# Minibinder substitutions against a KaiB family protein

The target is a circadian clock KaiB family protein from Chromatiaceae.

Target sequence: MERIHSESSVVQELVIQLYIAGDSEQNQAVCQRVSEFIEAALRAPYRLDIIDVLDQPDLADLAHVLVTPTLVVRTADSERRLVGDLSDAVRFQFVLSTVGMGEE

Starting binder sequence: SRLTRKEAIEILRALVRLFWRTYKAIKRSDISEETRERLRRLAYEIADLIEELNEEYGFGIYRDTIPERYRRQ

Structure prediction before any mutation:
Amino acid sequence: MERIHSESSVVQELVIQLYIAGDSEQNQAVCQRVSEFIEAALRAPYRLDIIDVLDQPDLADLAHVLVTPTLVVRTADSERRLVGDLSDAVRFQFVLSTVGMGEE
Amino acid sequence: SRLTRKEAIEILRALVRLFWRTYKAIKRSDISEETRERLRRLAYEIADLIEELNEEYGFGIYRDTIPERYRRQ
């Protein structure tokens, strides 16, 4: 009998949301760095949405985001967040690697 | 007699939420200039309080939450 837990538990179709406040050079650099970290860490499909809380504060409310920058990484049944400092590649890799580890 | 750290962060969170909406409302085309001016003054007051609470209680990460022109220089 095949194990119940299969390779279908591999993280697929990640939704990644990056919340920022405005379009400053600092925030443009954050967006670029996040994109680079995702490309280095993931070999699976994902969607990256950039949300400017100054333009869409209701989306920030729905996501319970009050600090920017904030990264939210979701699968169908799990979520991880990285709040504030998005410059640490090791921390970023940890967030991406742990979001797909659902509980059986 | 001063705010606890827990009370201060609850107020700070409310101020950040209010700031974002105030900032967006200033840009509406369908409000009077009197209302826009009042909202602009409010945005500056909110930003100043956000920075004061951050400084007093060491909540530093909220600084990037407001646009540069509303931050202390």

All structures and effects on binding described here are computed predictions rather than measurements.

## 1. I61K

Binder Ile61, in helix 3, lies against Val67 in a target loop. For predicted binding, I61K is beneficial, and this mutant replaces the starting design as the baseline. Lys61 still meets Val67, and binder Tyr62 gains a contact with target Leu66. The hydrocarbon stem of lysine may supply enough nonpolar surface while its charged tip stays in water.

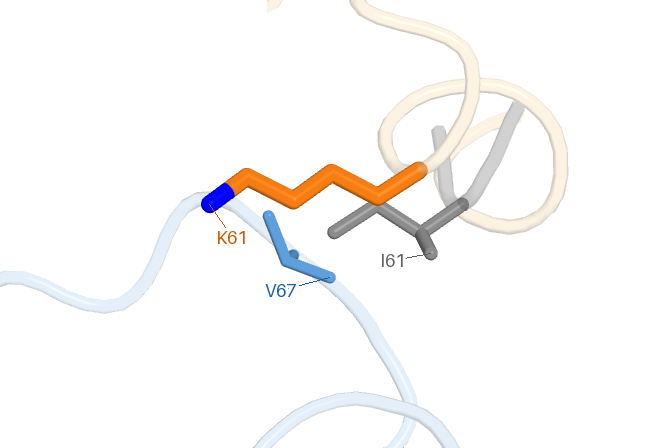
I61K near target Val67, with the old side chain gray, the new one orange and target residues blue. Only one of the repeated predictions is pictured each time, with dashes for its possible hydrogen bonds; only those that persist from model to model count as bonds in the text.

## 2. R13Q

Binder Arg13, in helix 1, rests against target Leu66. Following R13Q, the binder is predicted to bind much more weakly, so the baseline stands. The shorter, uncharged Gln13 still reaches Leu66, and the contacts do not explain the drop.

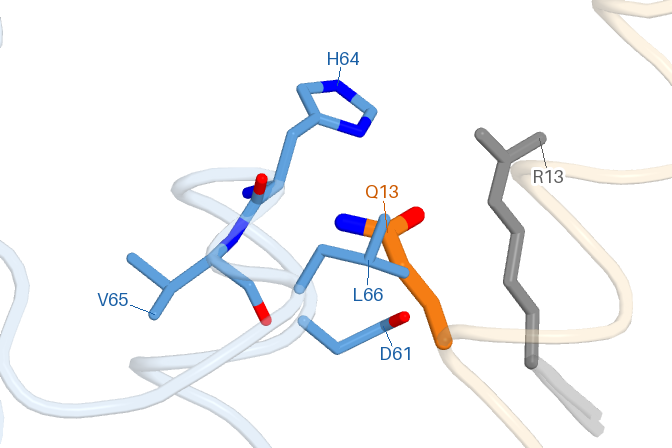
R13Q with target Asp61, His64, Val65 and Leu66.

## 3. K24Y

In helix 1, binder Lys24 lies along target Asp55 and Pro57 and hydrogen-bonds to the Asp55 backbone. Computed scoring places K24Y far below the baseline. The binder adopts a different pose, with Tyr24 against target Ala89. A rigid aromatic ring probably cannot reproduce the way lysine reaches the backbone of this acidic loop.

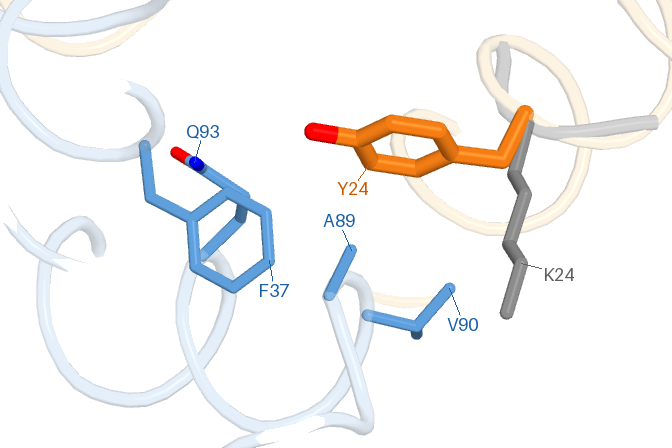
K24Y with target Phe37, Ala89, Val90 and Gln93, the baseline binder superposed on the mutant's pose.

## 4. D64N

Binder Asp64, in helix 3, hydrogen-bonds through its backbone to target Thr68. Once D64N is made, the modelled interaction is about the same as in the baseline, which is kept. Asn64 makes the same bond, plausibly because a main-chain contact does not need the side chain's charge.

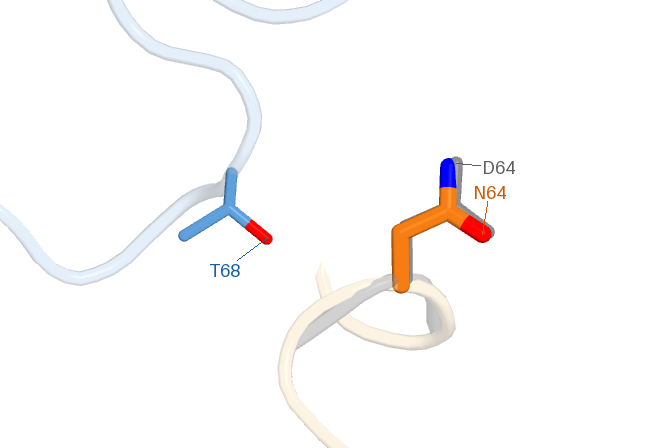
D64N beside target Thr68.

## 5. T65L

In the baseline, binder Thr65 in helix 3 hydrogen-bonds to the backbone of target Leu66. When T65L is introduced, predicted binding declines sharply, and the substitution is dropped. The mutant cannot be placed reliably on the target. Leucine has no hydroxyl and is bulkier, so it probably both loses the bond and crowds the loop.

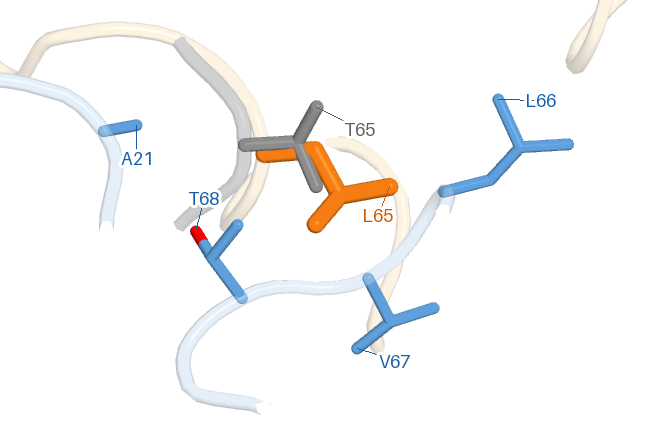
T65L overlaid on the baseline pose, with target Ala21, Leu66, Val67 and Thr68.

## 6. R13Q + T65S

Both binder residues engage target Leu66, Arg13 by resting against it and Thr65 by bonding to its backbone. For predicted binding, R13Q + T65S is very harmful and is not kept. No dependable binding arrangement emerges. R13Q alone already causes a large drop in this background, so the result says little about serine, which retains a hydroxyl.

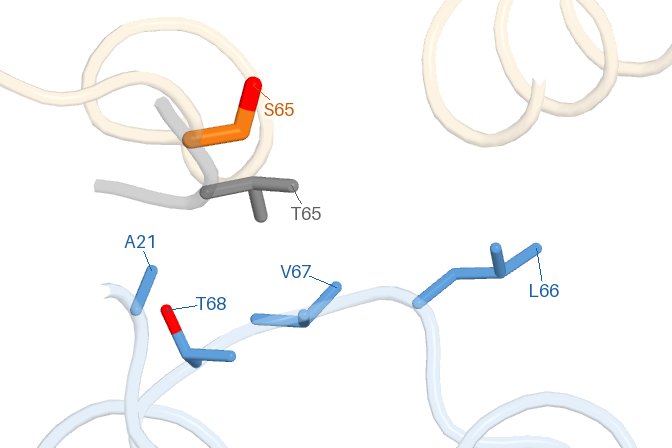
T65S overlaid on the baseline pose, with target Ala21, Leu66, Val67 and Thr68.

## 7. W20F

Binder Trp20, in helix 1, covers a nonpolar target patch formed by Val53, Leu54, Pro57, Ala60 and Leu66. Following W20F, the binder is expected to bind about as strongly as before, and the baseline is unchanged.

Phe20 keeps Val53, Leu54 and Ala60 but no longer reaches Pro57 or Leu66. Binder Arg17 also loses its salt bridge to target Asp61, and binder Asp64 its backbone bond to target Thr68. A smaller aromatic ring apparently covers enough of the patch.

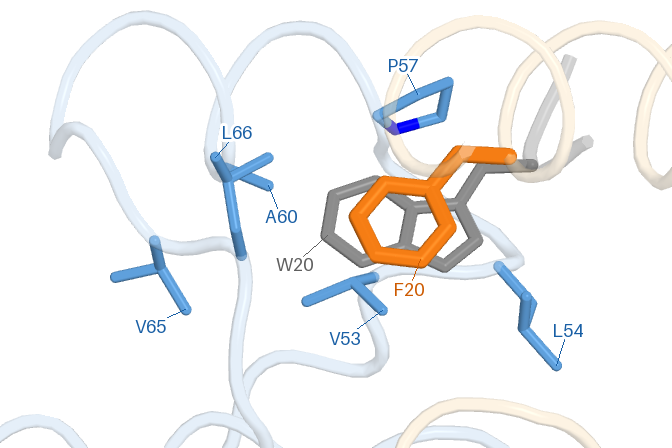
W20F with target Val53, Leu54, Pro57, Ala60, Val65 and Leu66.

## 8. R13H

This substitution puts a ring in place of binder Arg13, which lies against target Leu66. Computed scoring places R13H far below the baseline. The mutant's position on the target is uncertain. Histidine is shorter, stiffer and mostly neutral, though which difference matters is unclear.

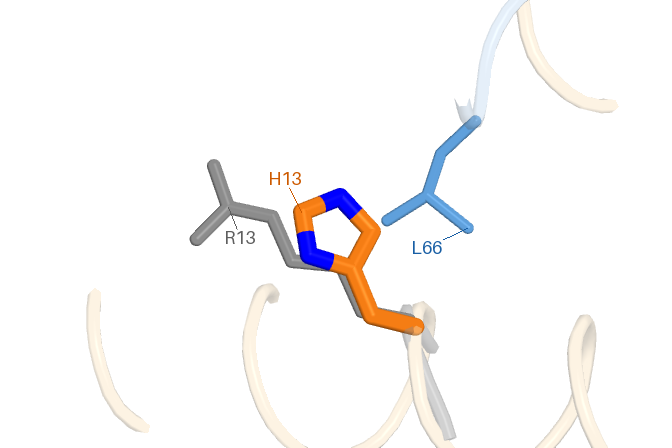
R13H overlaid on the baseline pose, beside target Leu66.

## 9. F19W

Binder Phe19, in helix 1, only grazes target Leu54. Once F19W is made, the predicted interaction is severely undermined, so phenylalanine stays. The model finds no convincing way to dock the mutant. The larger ring may disturb the binder's own packing or crowd the interface edge, since so light a contact hardly explains the loss.

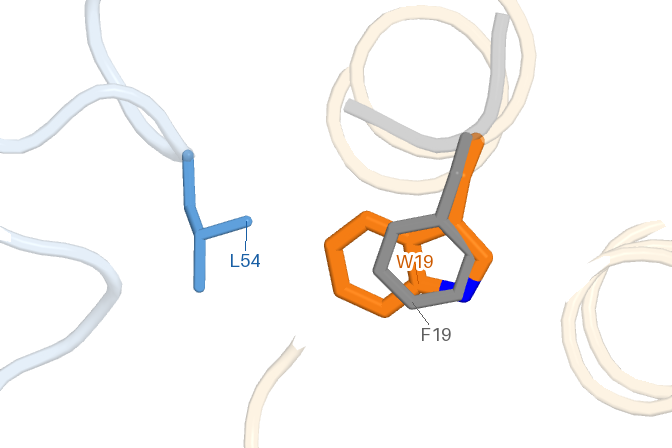
F19W overlaid on the baseline pose, beside target Leu54.

## 10. R13K + D64E

Binder Arg13 touches target Leu66, and the backbone of binder Asp64 bonds to target Thr68. When R13K + D64E is introduced, predicted binding falls steeply, and the baseline stands. The complex has no reliable geometry, even though both substitutions conserve charge. Side-chain shape may therefore matter, but neither substitution can be singled out.

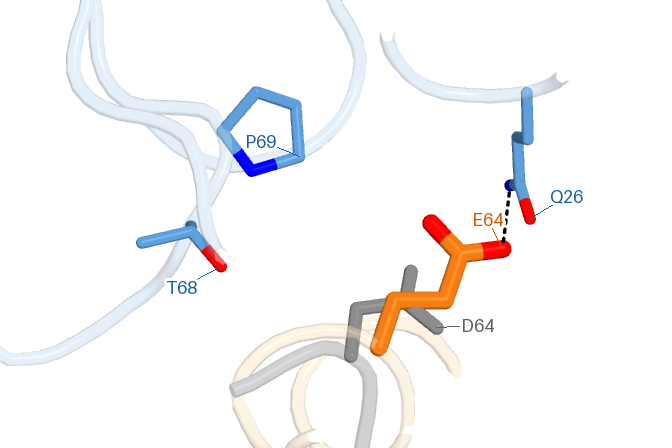
D64E with target Gln26, Thr68 and Pro69.

## 11. R21K

Binder Arg21, in helix 1, lies against Pro57 and forms salt bridges with Asp58 and Asp61, all in a target helix. For predicted binding, R21K is strongly harmful and is discarded.

Lys21 keeps all three contacts, while binder Val16 loses touch with target Leu66. The contacts account poorly for so large a drop. Arginine's broad guanidinium group may hold two carboxylates in a better geometry than lysine's single amine can.

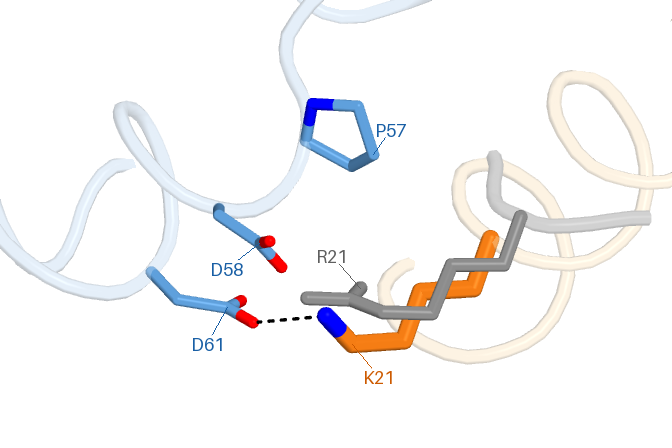
R21K with target Pro57, Asp58 and Asp61.

## 12. N54I + T65S

Binder Asn54, in helix 2, has no consistent target contact, while binder Thr65 bonds to the backbone of target Leu66. Following N54I + T65S, the binder is predicted to bind more strongly, and this mutant becomes the baseline.

Ile54 also lacks a consistent contact, but Ser65 bonds to the backbones of both Leu66 and Thr68. Binder Asp64 gains a hydrogen bond to target Gln26, and binder Arg17 loses its salt bridge to target Asp61. The smaller serine may fit the loop more closely, and isoleucine may stabilize the binder's fold. Neither is tested alone, so the gain belongs to the pair.

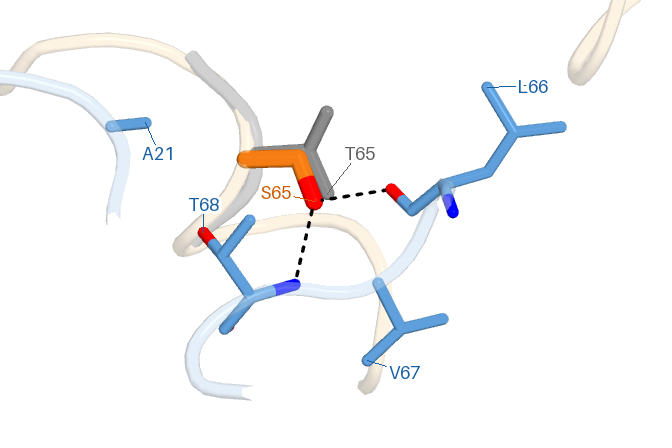
T65S with target Ala21, Leu66, Val67 and Thr68.

## 13. R13Q + D64N

Binder Arg13 rests against target Leu66, and binder Asp64 now bonds to target Gln26 as well as, through its backbone, to Thr68. Computed scoring places R13Q + D64N above the baseline, and both substitutions are carried forward.

Gln13 keeps the Leu66 contact, and Asn64 keeps the Thr68 bond but loses the one to Gln26, so the contacts do not explain the gain. Earlier, R13Q was very harmful and D64N about neutral. This mutant differs from mutant 6 only by N54I and D64N, which suggests that one or both change what position 13 tolerates.

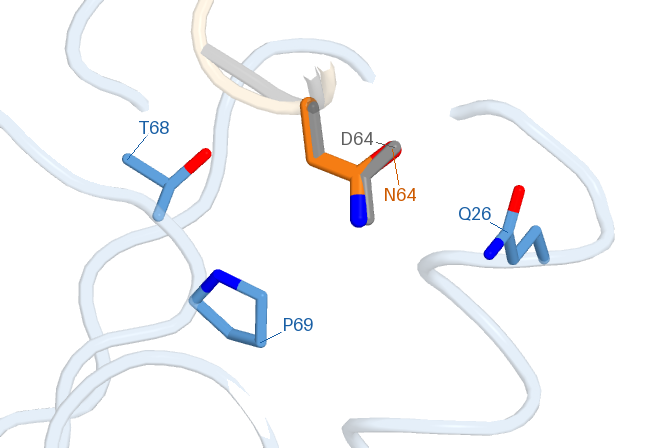
D64N with target Gln26, Thr68 and Pro69.

## 14. Y62I

Binder Tyr62, in helix 3, lies across target Leu66 and Val67. Once Y62I is made, the modelled interaction is greatly weakened, so tyrosine stays. The mutant has no well-defined placement. Short, branched isoleucine probably cannot span both loop residues as a flat ring does.

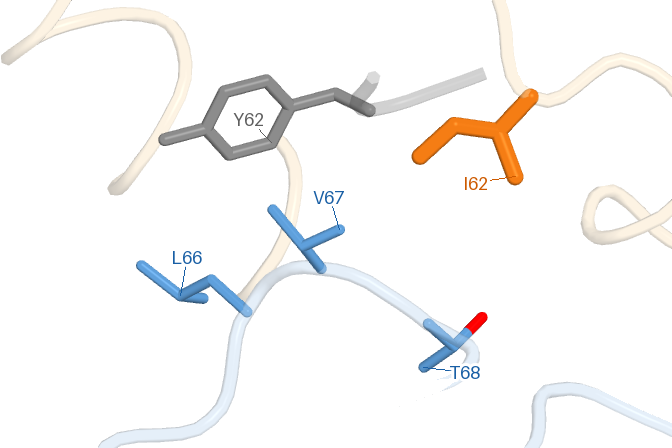
Y62I overlaid on the baseline pose, with target Leu66, Val67 and Thr68.

## 15. K24R + K61F

Binder Lys24 touches target Asp55 and Pro57 and bonds to the Asp55 backbone, while binder Lys61 meets target Val67. When K24R + K61F is introduced, predicted binding declines markedly, and the baseline is kept.

Phe61 still meets Val67, but Arg24 retains only Pro57. Losing the hold on Asp55 is a plausible cause, consistent with K24Y, although phenylalanine may also contribute.

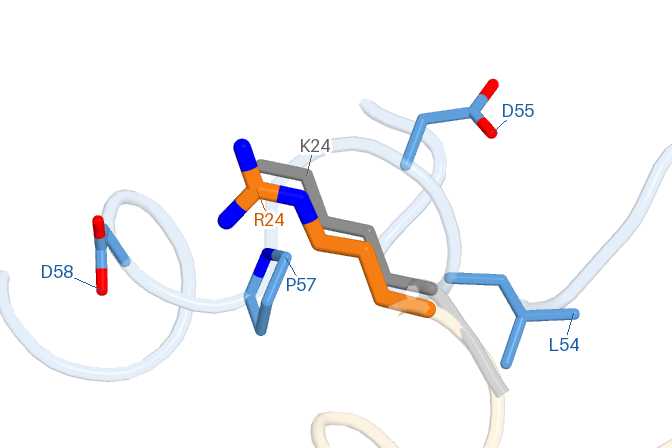
K24R with target Leu54, Asp55, Pro57 and Asp58.

## 16. R21M

Binder Arg21 pairs with target Asp58 and Asp61 and leans on Pro57. For predicted binding, R21M is highly detrimental and is dropped. Met21 makes no lasting target contact, the pose shifts, and binder Lys24 loses both its bond and its packing with target Asp55. Methionine cannot form salt bridges. Taken with R21K, this suggests that the site needs both the charge and the shape of arginine.

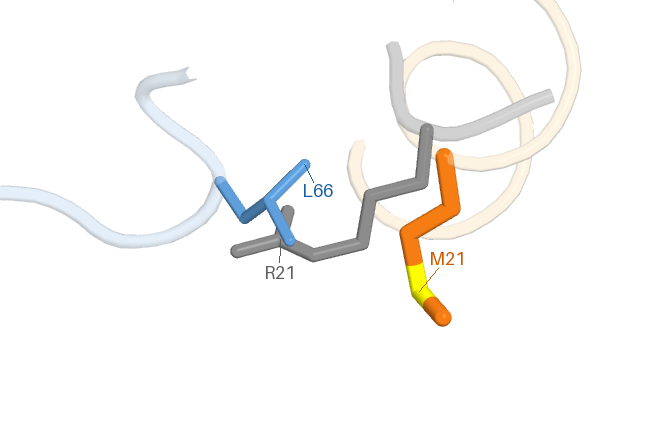
R21M with target Leu66, the baseline binder superposed on the mutant's pose.

## 17. Y62M

Here a flexible chain replaces binder Tyr62, which covers target Leu66 and Val67. Following Y62M, the binder is expected to bind far more weakly, and the baseline stands. Its docking is again uncertain. With isoleucine and methionine both faring poorly, nonpolar character alone seems insufficient, and tyrosine's ring or hydroxyl probably matters.

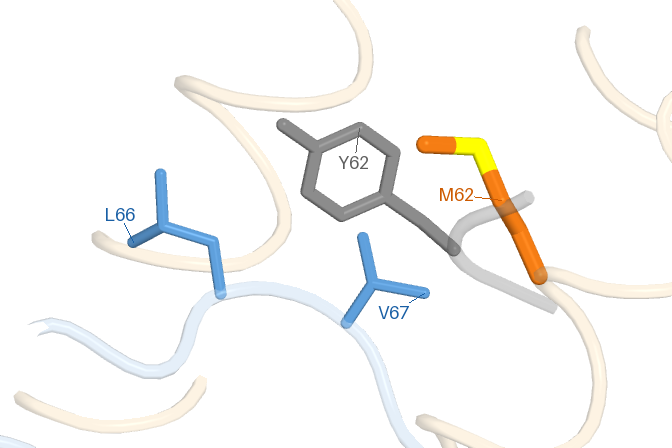
Y62M with target Leu66 and Val67.

## 18. R17N + R21K

In helix 1, binder Arg17 lies against target Leu66, and binder Arg21 engages target Pro57, Asp58 and Asp61. Computed scoring places R17N + R21K far below the baseline. No trustworthy complex is obtained. R21K alone was very harmful in an earlier baseline and could explain this, leaving the effect of the short Asn17 unresolved.

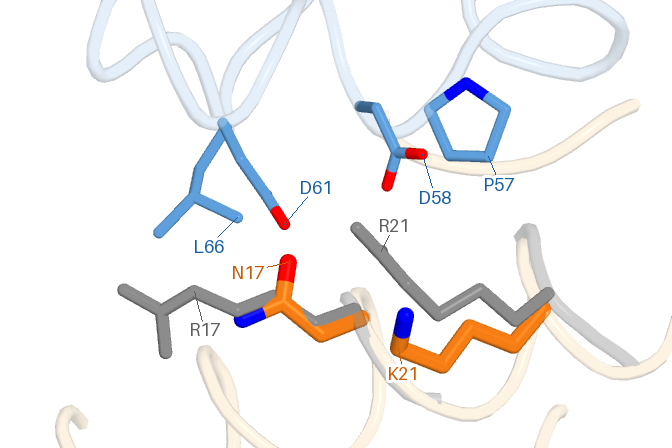
R17N + R21K overlaid on the baseline pose, with target Pro57, Asp58, Asp61 and Leu66.

## 19. R17Q + P67T

Binder Arg17 touches target Leu66, and Pro67, in the loop after binder helix 3, touches target Leu54. Once R17Q + P67T is made, the predicted interaction is badly undermined, and neither substitution is kept. The binder cannot be positioned with confidence. Glutamine removes a positive charge near an acidic surface, and threonine may loosen a loop that proline stiffens, but the two effects cannot be separated.

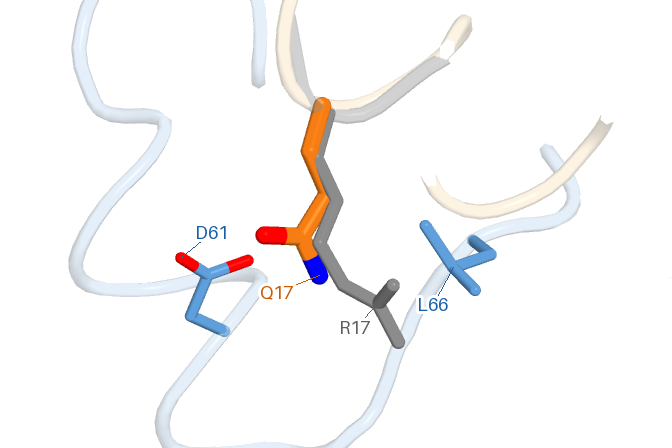
R17Q overlaid on the baseline pose, with target Asp61 and Leu66.

## The resulting design

The best design is mutant 13, which carries R13Q + N54I + I61K + D64N + T65S relative to the start. Its predicted binding is far better than the starting design's, and its interface is modelled with confidence.

Final binder sequence: SRLTRKEAIEILQALVRLFWRTYKAIKRSDISEETRERLRRLAYEIADLIEELIEEYGFGKYRNSIPERYRRQ

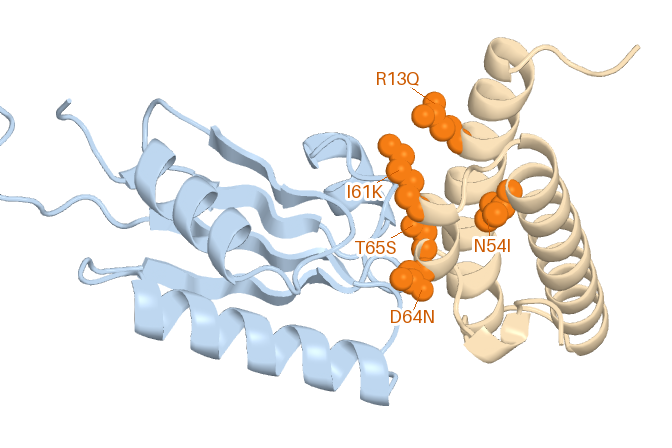
The final complex, with the target pale blue, the binder pale orange and the side chains that differ from the start as orange spheres.

## What the predictions favor

On the target's nonpolar patch, the predictions favor an aromatic residue at binder position 20, where tryptophan and phenylalanine perform similarly. Around it, binder Tyr23 and Pro67 meet target Leu54, and binder Gln13, Val16 and Arg17 meet target Leu66.

The acidic stretch favors particular basic residues: binder Arg21 for target Asp58 and Asp61, and binder Lys24 for the Asp55 backbone. Binder Lys27 adds a salt bridge to Asp55.

Along the target loop from Leu66 to Thr68, the predictions favor binder Lys61 over isoleucine, tyrosine at 62, and a small hydroxyl side chain at 65. Position 64 binds through its backbone and accepts aspartate or asparagine. Ser65 is favored together with Ile54, and Gln13 only in the design that also has Ile54, Asn64 and Ser65.

The predictions argue against extra bulk at binder positions 19 and 65, aliphatic replacements for Tyr62, and replacing Arg21 or Lys24. Arg17 and Pro67 are best kept too, though they are changed only in pairs. Conserving charge or contacts does not ensure that predicted binding survives, so each substitution needs checking in the background where it will be used.